The target is the IrrE N-terminal-like domain-containing protein from Companilactobacillus.

Target sequence: MSNDLNELILDIGTRYNTFDPFVWADKLNIEIHWKDIYPRPLGDTIYFGSQPIIILANEIRDSSQRYFVLAHELAHVIEHDGLVSYYNDRTFFKHKLEYQADKFAITLVTNLYIEEYGNLPGTYADLTHCYGLPNISD

Starting binder sequence: MARRRRRNEDLLNKYFRLLAAELRASNEIDDDDDDEENYEENLKKYAPKLIRKIRRVAKKLARLFGDDDDEEEVLERYFAAFRRRRRR

Folding the sequences together gives this model.
């Protein structure tokens, strides 16, 4: 199930000729709304009927974090469309869903890095600097 | 010009199919990484593992086309086509 998200990244990137998550949101007809979201989260996904809307915090609007946060929320939208019918108790899978969304986001921005710079990132810090991956304590 | 474009599209297809296969195999090996106790440590290790897989794919493609040691140039060739198409 979560393994299919990585294959979908490659399929979608090939279809749209980019790994830019902002272009993906546009092509997938996912609205992005910038809001003052306090005290947490930096991103959220809501639905009006079948219409997905991603809410991003104004505080990251000009930050590299906008890429990672949007990519994380895209994972939820894409997984929701593909997997909702198979889950009876979503609380049981919440931690795994967040972990898979983070892996999805890392995979997406790693390919975006290669797309933009033409070479592999050297370290995790390169992805943090360019695309706002979370600072994970040593 | 048209022949060069088809060759680049063939390369893109090979890259993505090889990378999909590498990610599929990795996910089977990495299923133990979903341990709740080690969430942050496992996530920190995911990016280096992914980078190694992409490098492995690029090396396989370089060998198929006789371009040993040009992993980065293979990747640049593939993604240059993306950048040209995206600007349309």
């Amino acid at each position: 199930m979560s393994n299919d998200l990585n294959e979908l990244i490659l399929d979608i990137g090939t279809r749209y000729n980019t790994f830019d998550p902002f272009v993906w949101a546009d092509k997938l007809n996912i609205e992005i709304h910038w809001k003052d979201i306090y005290p947490r989260p930096l991103g959220d996904t809501i639905y009006f009927g079948s219409q997905p809307i991603i809410i991003l915090a104004n505080e990251i609007r000009d930050s590299s974090q906008r890429y990672f946060v949007l990519a994380h929320e895209l994972a939820h939208v894409i997984e929701h469309d593909g997997l909702v019918s198979y889950y009876n108790d979503r609380t049981f899978f919440k931690h795994k869903l967040e972990y898979q969304a983070d892996k999805f986001a890392i995979t997406l921005v790693t390919n975006l890095y290669i797309e933009e710079y033409g070479n592999l990132p050297g370290t995790y810090a390169d992805l943090t600097h360019c695309y706002g991956l979370p600072n994970i304590s040593d | 010009m048209a022949r060069r474009r088809r060759r680049n599209e063939d390369l893109l297809n090979k890259y993505f199919r090889l990378l999909a296969a590498e990610l599929r195999a990795s996910n089977e090996i990495d299923d133990d990484d979903d341990d709740e106790e080690n969430y942050e440590e496992n996530l920190k290790k995911y990016a280096p593992k992914l980078i190694r897989k992409i490098r492995r794919v690029a090396k396989k493609l370089a060998r198929l086309f006789g371009d040993d040691d040009d992993e980065e140039e293979v990747l640049e060739r593939y993604f240059a086509a993306f950048r040209r198409r995206r600007r349309r």

All structures and effects described here are computed predictions, not experimental measurements.

## Mutant 1: positions 20 and 23

The binder mutations Ala20→Tyr and Leu23→Asn together reduce predicted binding. Both lie in helix 1. Ala20 only grazes target Glu7 and Leu10, whereas tyrosine rests against Glu7. Asn23 keeps the leucine's contact with target Asn6, but with a more polar surface. Binder Leu50 also loses target Ile106, so the cost may extend beyond the mutated helix.

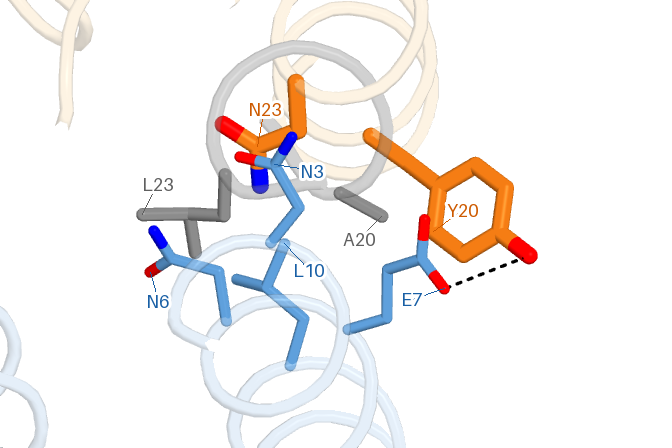
Leu23→Asn and Ala20→Tyr near target Asn3, Asn6, Glu7 and Leu10, with old side chains gray, new ones orange and target residues blue. Each close-up shows one of several predicted models, with close polar atoms joined by dashes; a bond that most other predictions lack is treated as absent in the text.

## Mutant 2: positions 46 and 82

Combining Tyr46→Ser with Phe82→Arg is predicted to be strongly deleterious, and the binder cannot be placed reliably. In the template, helix 2's Tyr46 hydrogen-bonds to target Asn6 and Thr107 and lies against Lys103 and Ile106. Phe82, in helix 3, touches target Asn17, Phe19 and Glu115. Losing either ring could be responsible.

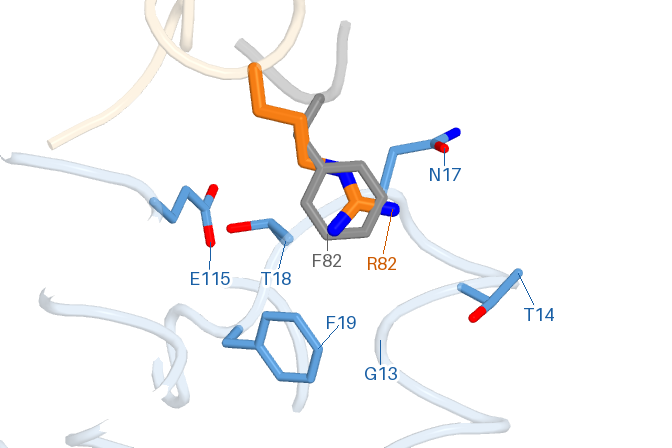
Phe82→Arg laid onto the template's pose, near target Asn17, Thr18, Phe19 and Glu115.

## Mutant 3: positions 50 and 83

With Leu50→Phe and Arg83→Gln, the predicted effect is strongly negative, leaving no trustworthy binding arrangement. Binder Leu50 normally sits against Ile106, Thr107 and Thr110 on a target helix, where a rigid ring may not fit. The shorter glutamine might also miss the hydrogen bond that Arg83 makes to the backbone of target Glu115.

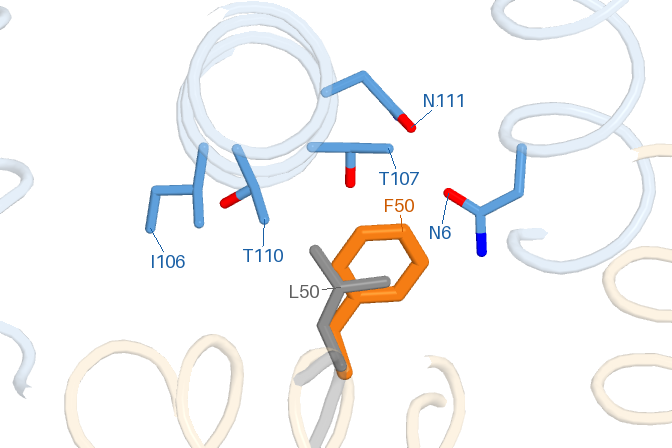
Leu50→Phe beside target Ile106, Thr107 and Thr110.

## Mutant 4: position 16

Phe16→His leaves predicted binding essentially unchanged, and the template is kept. The phenylalanine in helix 1 touches target Leu10, Thr14 and Phe19, while the smaller, more polar histidine retains only Leu10. Full coverage of this patch appears dispensable.

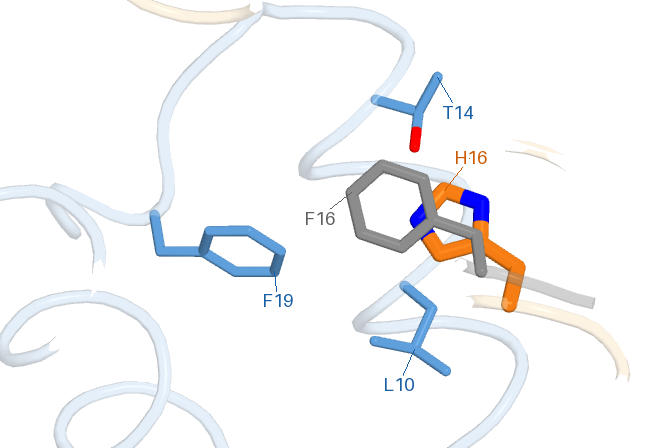
Phe16→His beside target Leu10, Thr14 and Phe19.

## Mutant 5: positions 46 and 50

Tyr46→Leu together with Leu50→Tyr is predicted to destabilize the complex severely, and the binder's placement becomes uncertain. These helix 2 neighbours both contact target Ile106 and Thr107 in the template. Leucine cannot supply Tyr46's hydrogen bonds, and tyrosine adds bulk at position 50. The composition is unchanged, so where each side chain sits evidently matters.

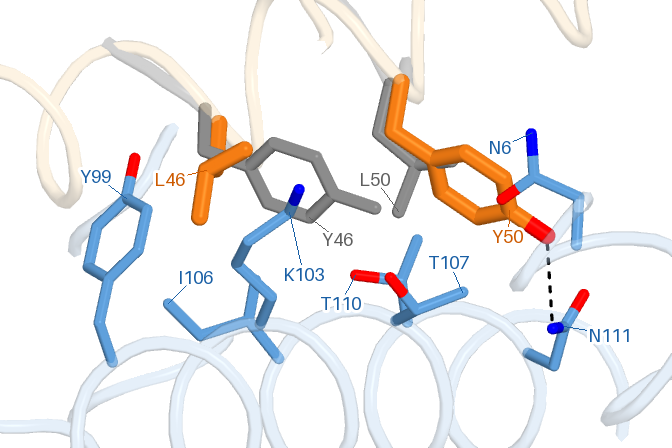
Leu50→Tyr and Tyr46→Leu near target Asn6, Lys103, Ile106, Thr107 and Thr110.

## Mutant 6: positions 16 and 72

The modelled interaction gets weaker with Phe16→Trp and Glu72→Ile. Tryptophan preserves the contacts with target Leu10, Thr14 and Phe19 and adds a hydrogen bond to Thr14. In helix 3, Ile72 touches target Asn119 as the glutamate does. Binder Lys44 even gains a salt bridge to target Asp138, so the contacts do not explain the decline.

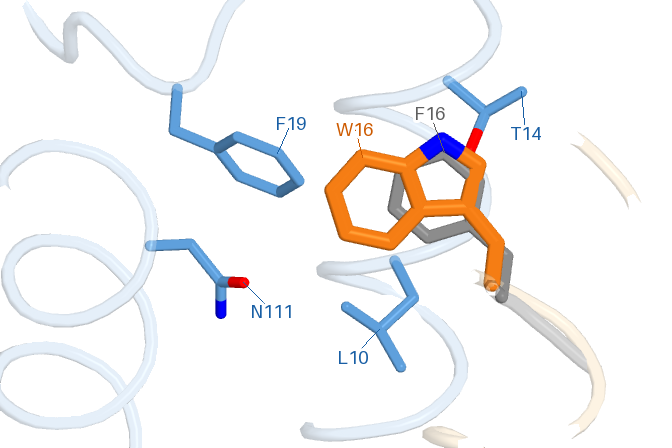
Phe16→Trp beside target Leu10, Thr14 and Phe19.

## Mutant 7: positions 39 and 79

Predicted binding is improved by Tyr39→Arg and Phe79→Gln, and this mutant becomes the template. In helix 2, Tyr39 lies against target Glu98 and Tyr99 and hydrogen-bonds to the Glu98 backbone and to Asp102. Arginine instead forms a salt bridge with Asp102 and touches target Pro134. Nearby, binder Glu40 gains contacts with target Pro134, Asn135 and the Ile136 backbone, although binder Leu43, Lys44 and Tyr46 each give up an interaction.

In helix 3, Phe79 covers target Phe19, Ile114 and Glu115. Glutamine touches target Gly118 and hydrogen-bonds to the backbone of Glu115 and Glu116. These residues end a target helix, where backbone carbonyls often lack partners and suit an amide donor. Either mutation, or both, could account for the gain.

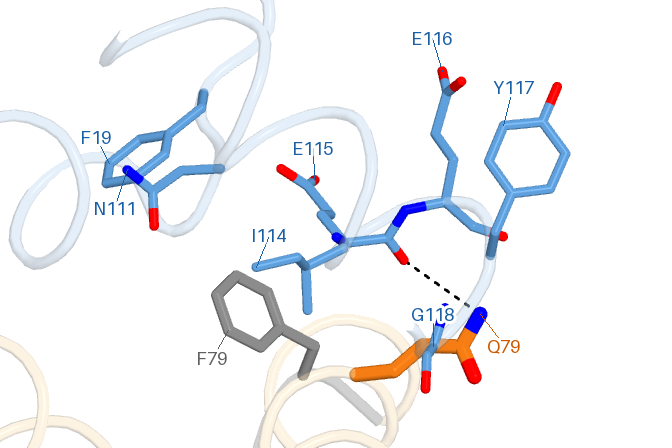
Phe79→Gln near target Phe19, Ile114, Glu115, Glu116 and Gly118.

## Mutant 8: positions 36 and 82

Glu36→Asp paired with Phe82→His has a large negative predicted effect, with no dependable model of the complex. In the template, the binder's loop residue Glu36 touches target His95 and the like-charged Glu98, while Phe82 meets target Asn17, Thr18 and Glu115. Histidine keeps a ring but offers less nonpolar surface, a plausible cause that the pair cannot establish.

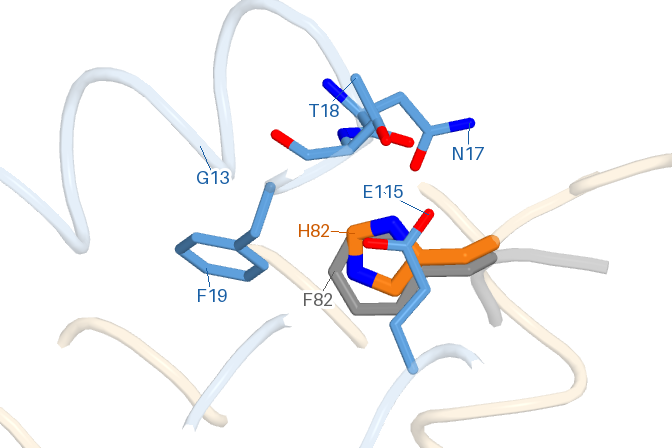
Phe82→His near target Asn17, Thr18, Phe19 and Glu115.

## Mutant 9: positions 13 and 16

Asn13→Glu and Phe16→Ser, both in helix 1, are predicted to be deleterious. Asn13 just brushes target Thr14, and glutamate finds no consistent partner. Ser16 hydrogen-bonds to Thr14 but abandons the ring's packing against target Leu10, Thr14 and Phe19. Binder Glu40 and Tyr78 also lose hydrogen bonds, to the target's Ile136 backbone and Asn111 respectively. The new bond apparently does not offset these changes.

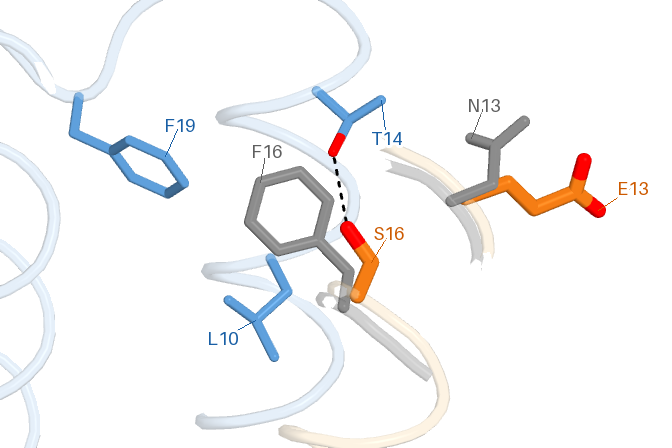
Phe16→Ser and Asn13→Glu near target Leu10, Thr14 and Phe19.

## Mutant 10: position 43

Leu43→Ile is predicted to be neutral and is not carried forward. Both isomers nestle from helix 2 against target Phe68, Asp102, Ile106, Tyr124 and Pro134, and isoleucine also reaches Leu133. Elsewhere, gains and losses are mixed. This largely hydrophobic site seems to accept either branching pattern.

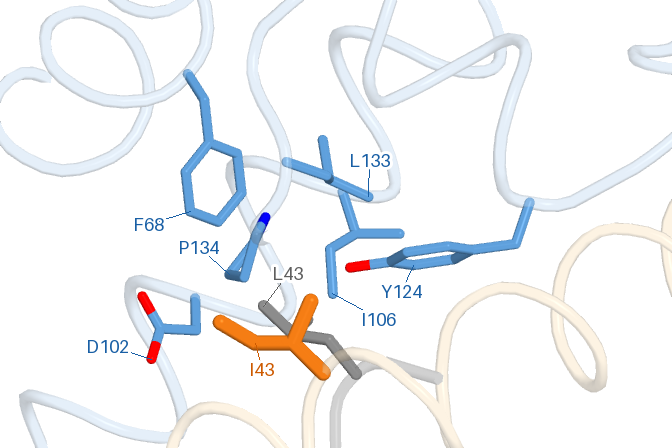
Leu43→Ile among target Phe68, Asp102, Ile106, Tyr124, Leu133 and Pro134.

## Mutant 11: positions 24 and 36

Arg24→Lys with Glu36→Asp makes little difference to predicted binding, so the template stays. In helix 1, lysine gives up the arginine's salt bridge to target Glu7 and touches Asn3. Asp36 keeps target His95 while withdrawing from the negative Glu98, and binder Arg86 gains a salt bridge to target Glu116. Tolerance of Asp36 here points toward His82 as the likelier problem in mutant 8.

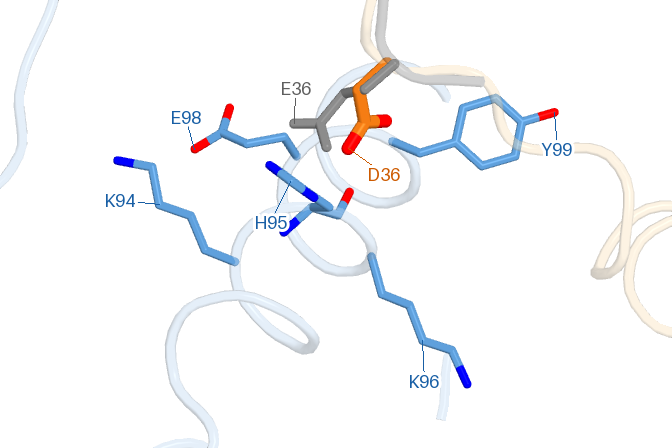
Glu36→Asp near target His95, Glu98 and Tyr99.

## Mutant 12: positions 39 and 44

The modelled interaction becomes much weaker with Arg39→Tyr and Lys44→Glu. Tyrosine resumes its original contacts with target Glu98, Tyr99 and Asp102, sacrificing the salt bridge. Also in helix 2, residue 44 moves from target Tyr124 to Ile136 and Ser137, and binder Glu40 loses target Pro134 and Asn135. This is consistent with a useful role for Arg39, although the charge reversal at 44 may contribute.

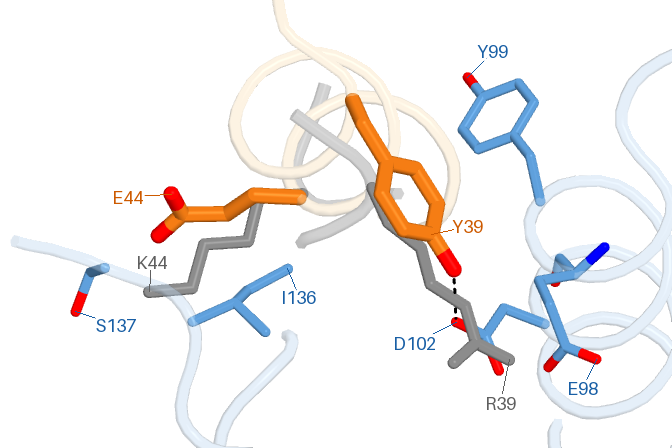
Arg39→Tyr and Lys44→Glu near target Glu98, Tyr99, Asp102, Ile136 and Ser137, with the old binder laid onto the new pose.

## Mutant 13: position 24

On its own, Arg24→Lys has no appreciable predicted effect and is not retained. Lysine again touches target Asn3 instead of pairing with Glu7. That salt bridge therefore seems to add little, as is common for charge pairs exposed to water.

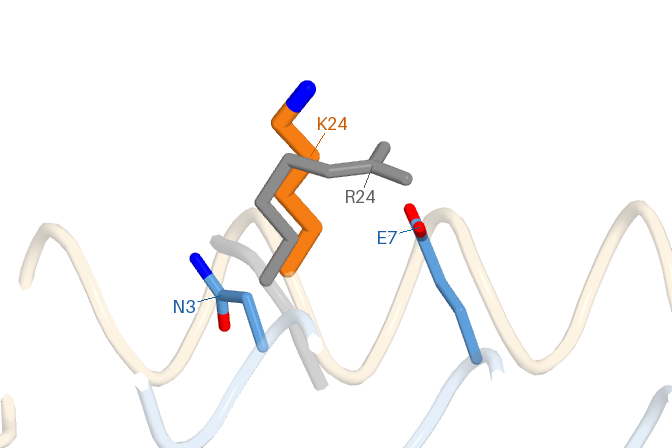
Arg24→Lys near target Asn3 and Glu7.

## Mutant 14: positions 23 and 75

Predicted binding is sharply reduced by Leu23→Met and Leu75→Ser, and no well-defined complex emerges. Template Leu23 touches target Asn6, while Leu75 in helix 3 covers target Ile114, Asn119 and Leu120. Methionine is a conservative replacement, whereas serine removes most of a hydrophobic side chain, making position 75 the more likely, though unproven, cause.

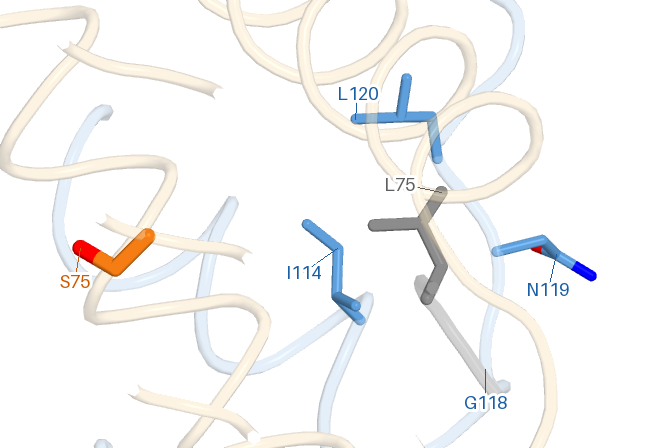
Leu75→Ser laid onto the template's pose, near target Ile114, Gly118, Asn119 and Leu120.

## Mutant 15: positions 39 and 78

Arg39→Lys plus Tyr78→Pro is predicted to destabilize the complex greatly, leaving the binding mode unresolved. Lysine preserves the charge that pairs with target Asp102. Proline, however, cannot reproduce Tyr78's hydrogen bonding to target Asn111 or its coverage of Ile114 and Glu115, and it may distort helix 3. The result thus says little about lysine at 39.

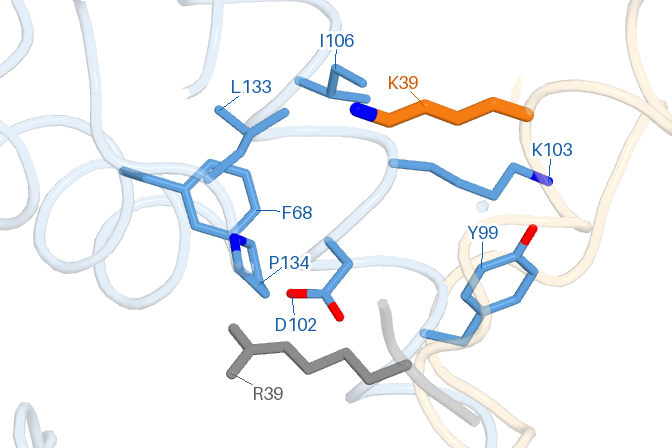
Arg39→Lys laid onto the template's pose, near target Tyr99, Asp102 and Pro134.

## Mutant 16: position 16

Phe16→His, now in the template carrying Arg39 and Gln79, is predicted to be beneficial and is carried forward. Histidine trades the packing against target Leu10, Thr14 and Phe19 for a hydrogen bond to Thr14, which it lacks in mutant 4. Binder Arg83 regains its bond to the target's Glu115 backbone, while binder Tyr15 and Tyr78 lose theirs to target Asn111, and binder Leu75 leaves target Ile114.

The bond to Thr14 is probably not the whole explanation, since Trp16 and Ser16 also form it in double mutants with reduced predicted binding. Histidine's value appears to depend on the surrounding interface.

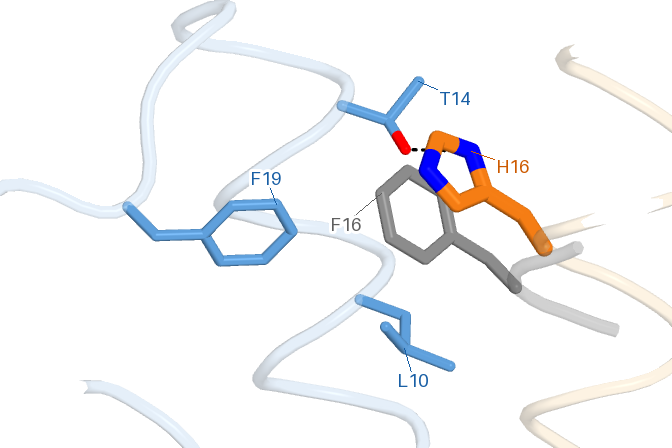
Phe16→His next to target Leu10, Thr14 and Phe19.

## Mutant 17: positions 23 and 44

For Leu23→Ile with Lys44→Glu, the predicted effect is negative. The direct partners stay the same: target Asn6 for residue 23 and Tyr124 for residue 44. Helix 1 gains some packing, but binder Glu40 and Arg83 lose their hydrogen bonds to the target backbone at Ile136 and Glu115. Placing Glu44 one turn from Glu40 might disturb that region, although neither mutation is isolated.

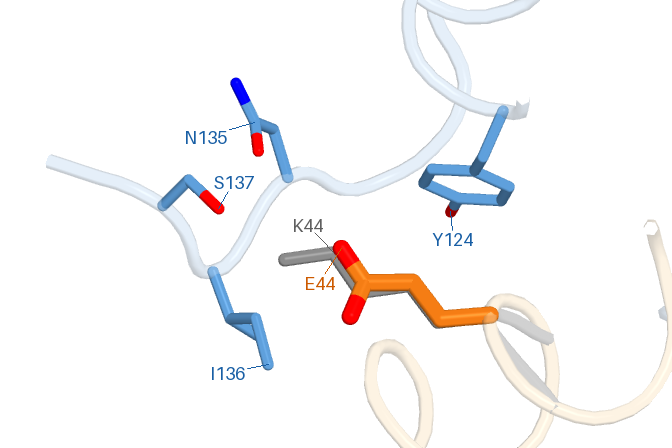
Lys44→Glu near target Tyr124, Asn135, Ile136 and Ser137.

## Mutant 18: position 85

Arg85→Glu is predicted to be neutral, and the template is kept. Arginine, in the binder's C-terminal tail, rests against target Asn17, which glutamate scarcely reaches. Tolerance of a charge reversal suggests that this position is peripheral.

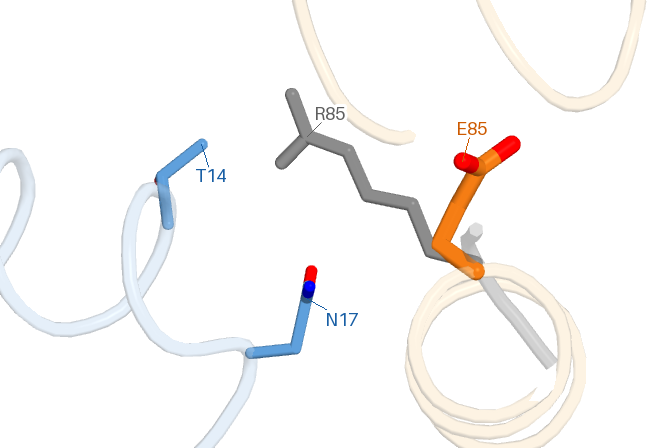
Arg85→Glu near target Thr14 and Asn17.

## The final design

The best design is mutant 16, which carries Phe16→His, Tyr39→Arg and Phe79→Gln. Its interface is modelled with confidence, and its predicted binding is much stronger than that of the starting binder.

Final binder sequence: MARRRRRNEDLLNKYHRLLAAELRASNEIDDDDDDEENREENLKKYAPKLIRKIRRVAKKLARLFGDDDDEEEVLERYQAAFRRRRRR

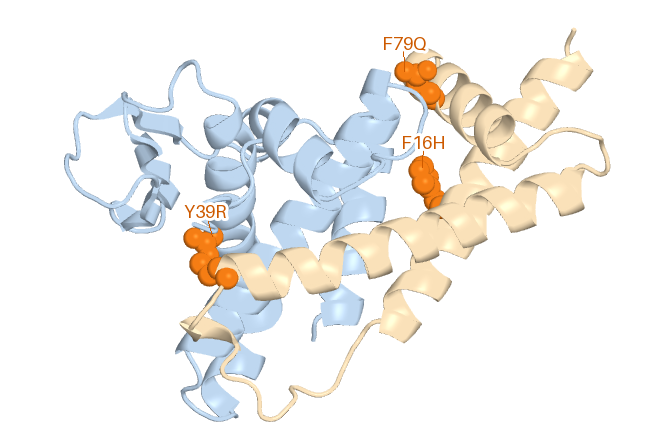
The whole final complex, with the target pale blue, the binder pale orange and side chains that differ from the start shown as orange spheres.

The predictions favor a hydrophobic centre bordered by well-placed polar groups. In binder helix 2, Leu43 or Ile43 suits the site around target Phe68, Ile106 and Tyr124, while Tyr46 and Leu50 cover the target helix from Lys103 to Thr110. Binder Ile51, Ile54, Leu75 and Tyr78 extend this surface over target Ile114 and Leu120, and Phe82 lies against the target loop from Asn17 to Phe19.

At the borders, the predictions favor binder Arg39 opposite target Asp102 together with Gln79 at the backbone of target Glu115 and Glu116. In that setting, binder His16 is preferred beside target Thr14, and binder Glu40 engages the target loop from Pro134 to Ser137. Binder positions 24, 36 and 85 tolerate the replacements tried.

The changes to avoid are inferred from double mutants: replacing the binder's Tyr46 or Phe82, putting an aromatic ring at 50, serine at 75, proline at 78 or glutamate at 44, and exchanging Leu23. Each occurs only in mutants with weaker predicted binding.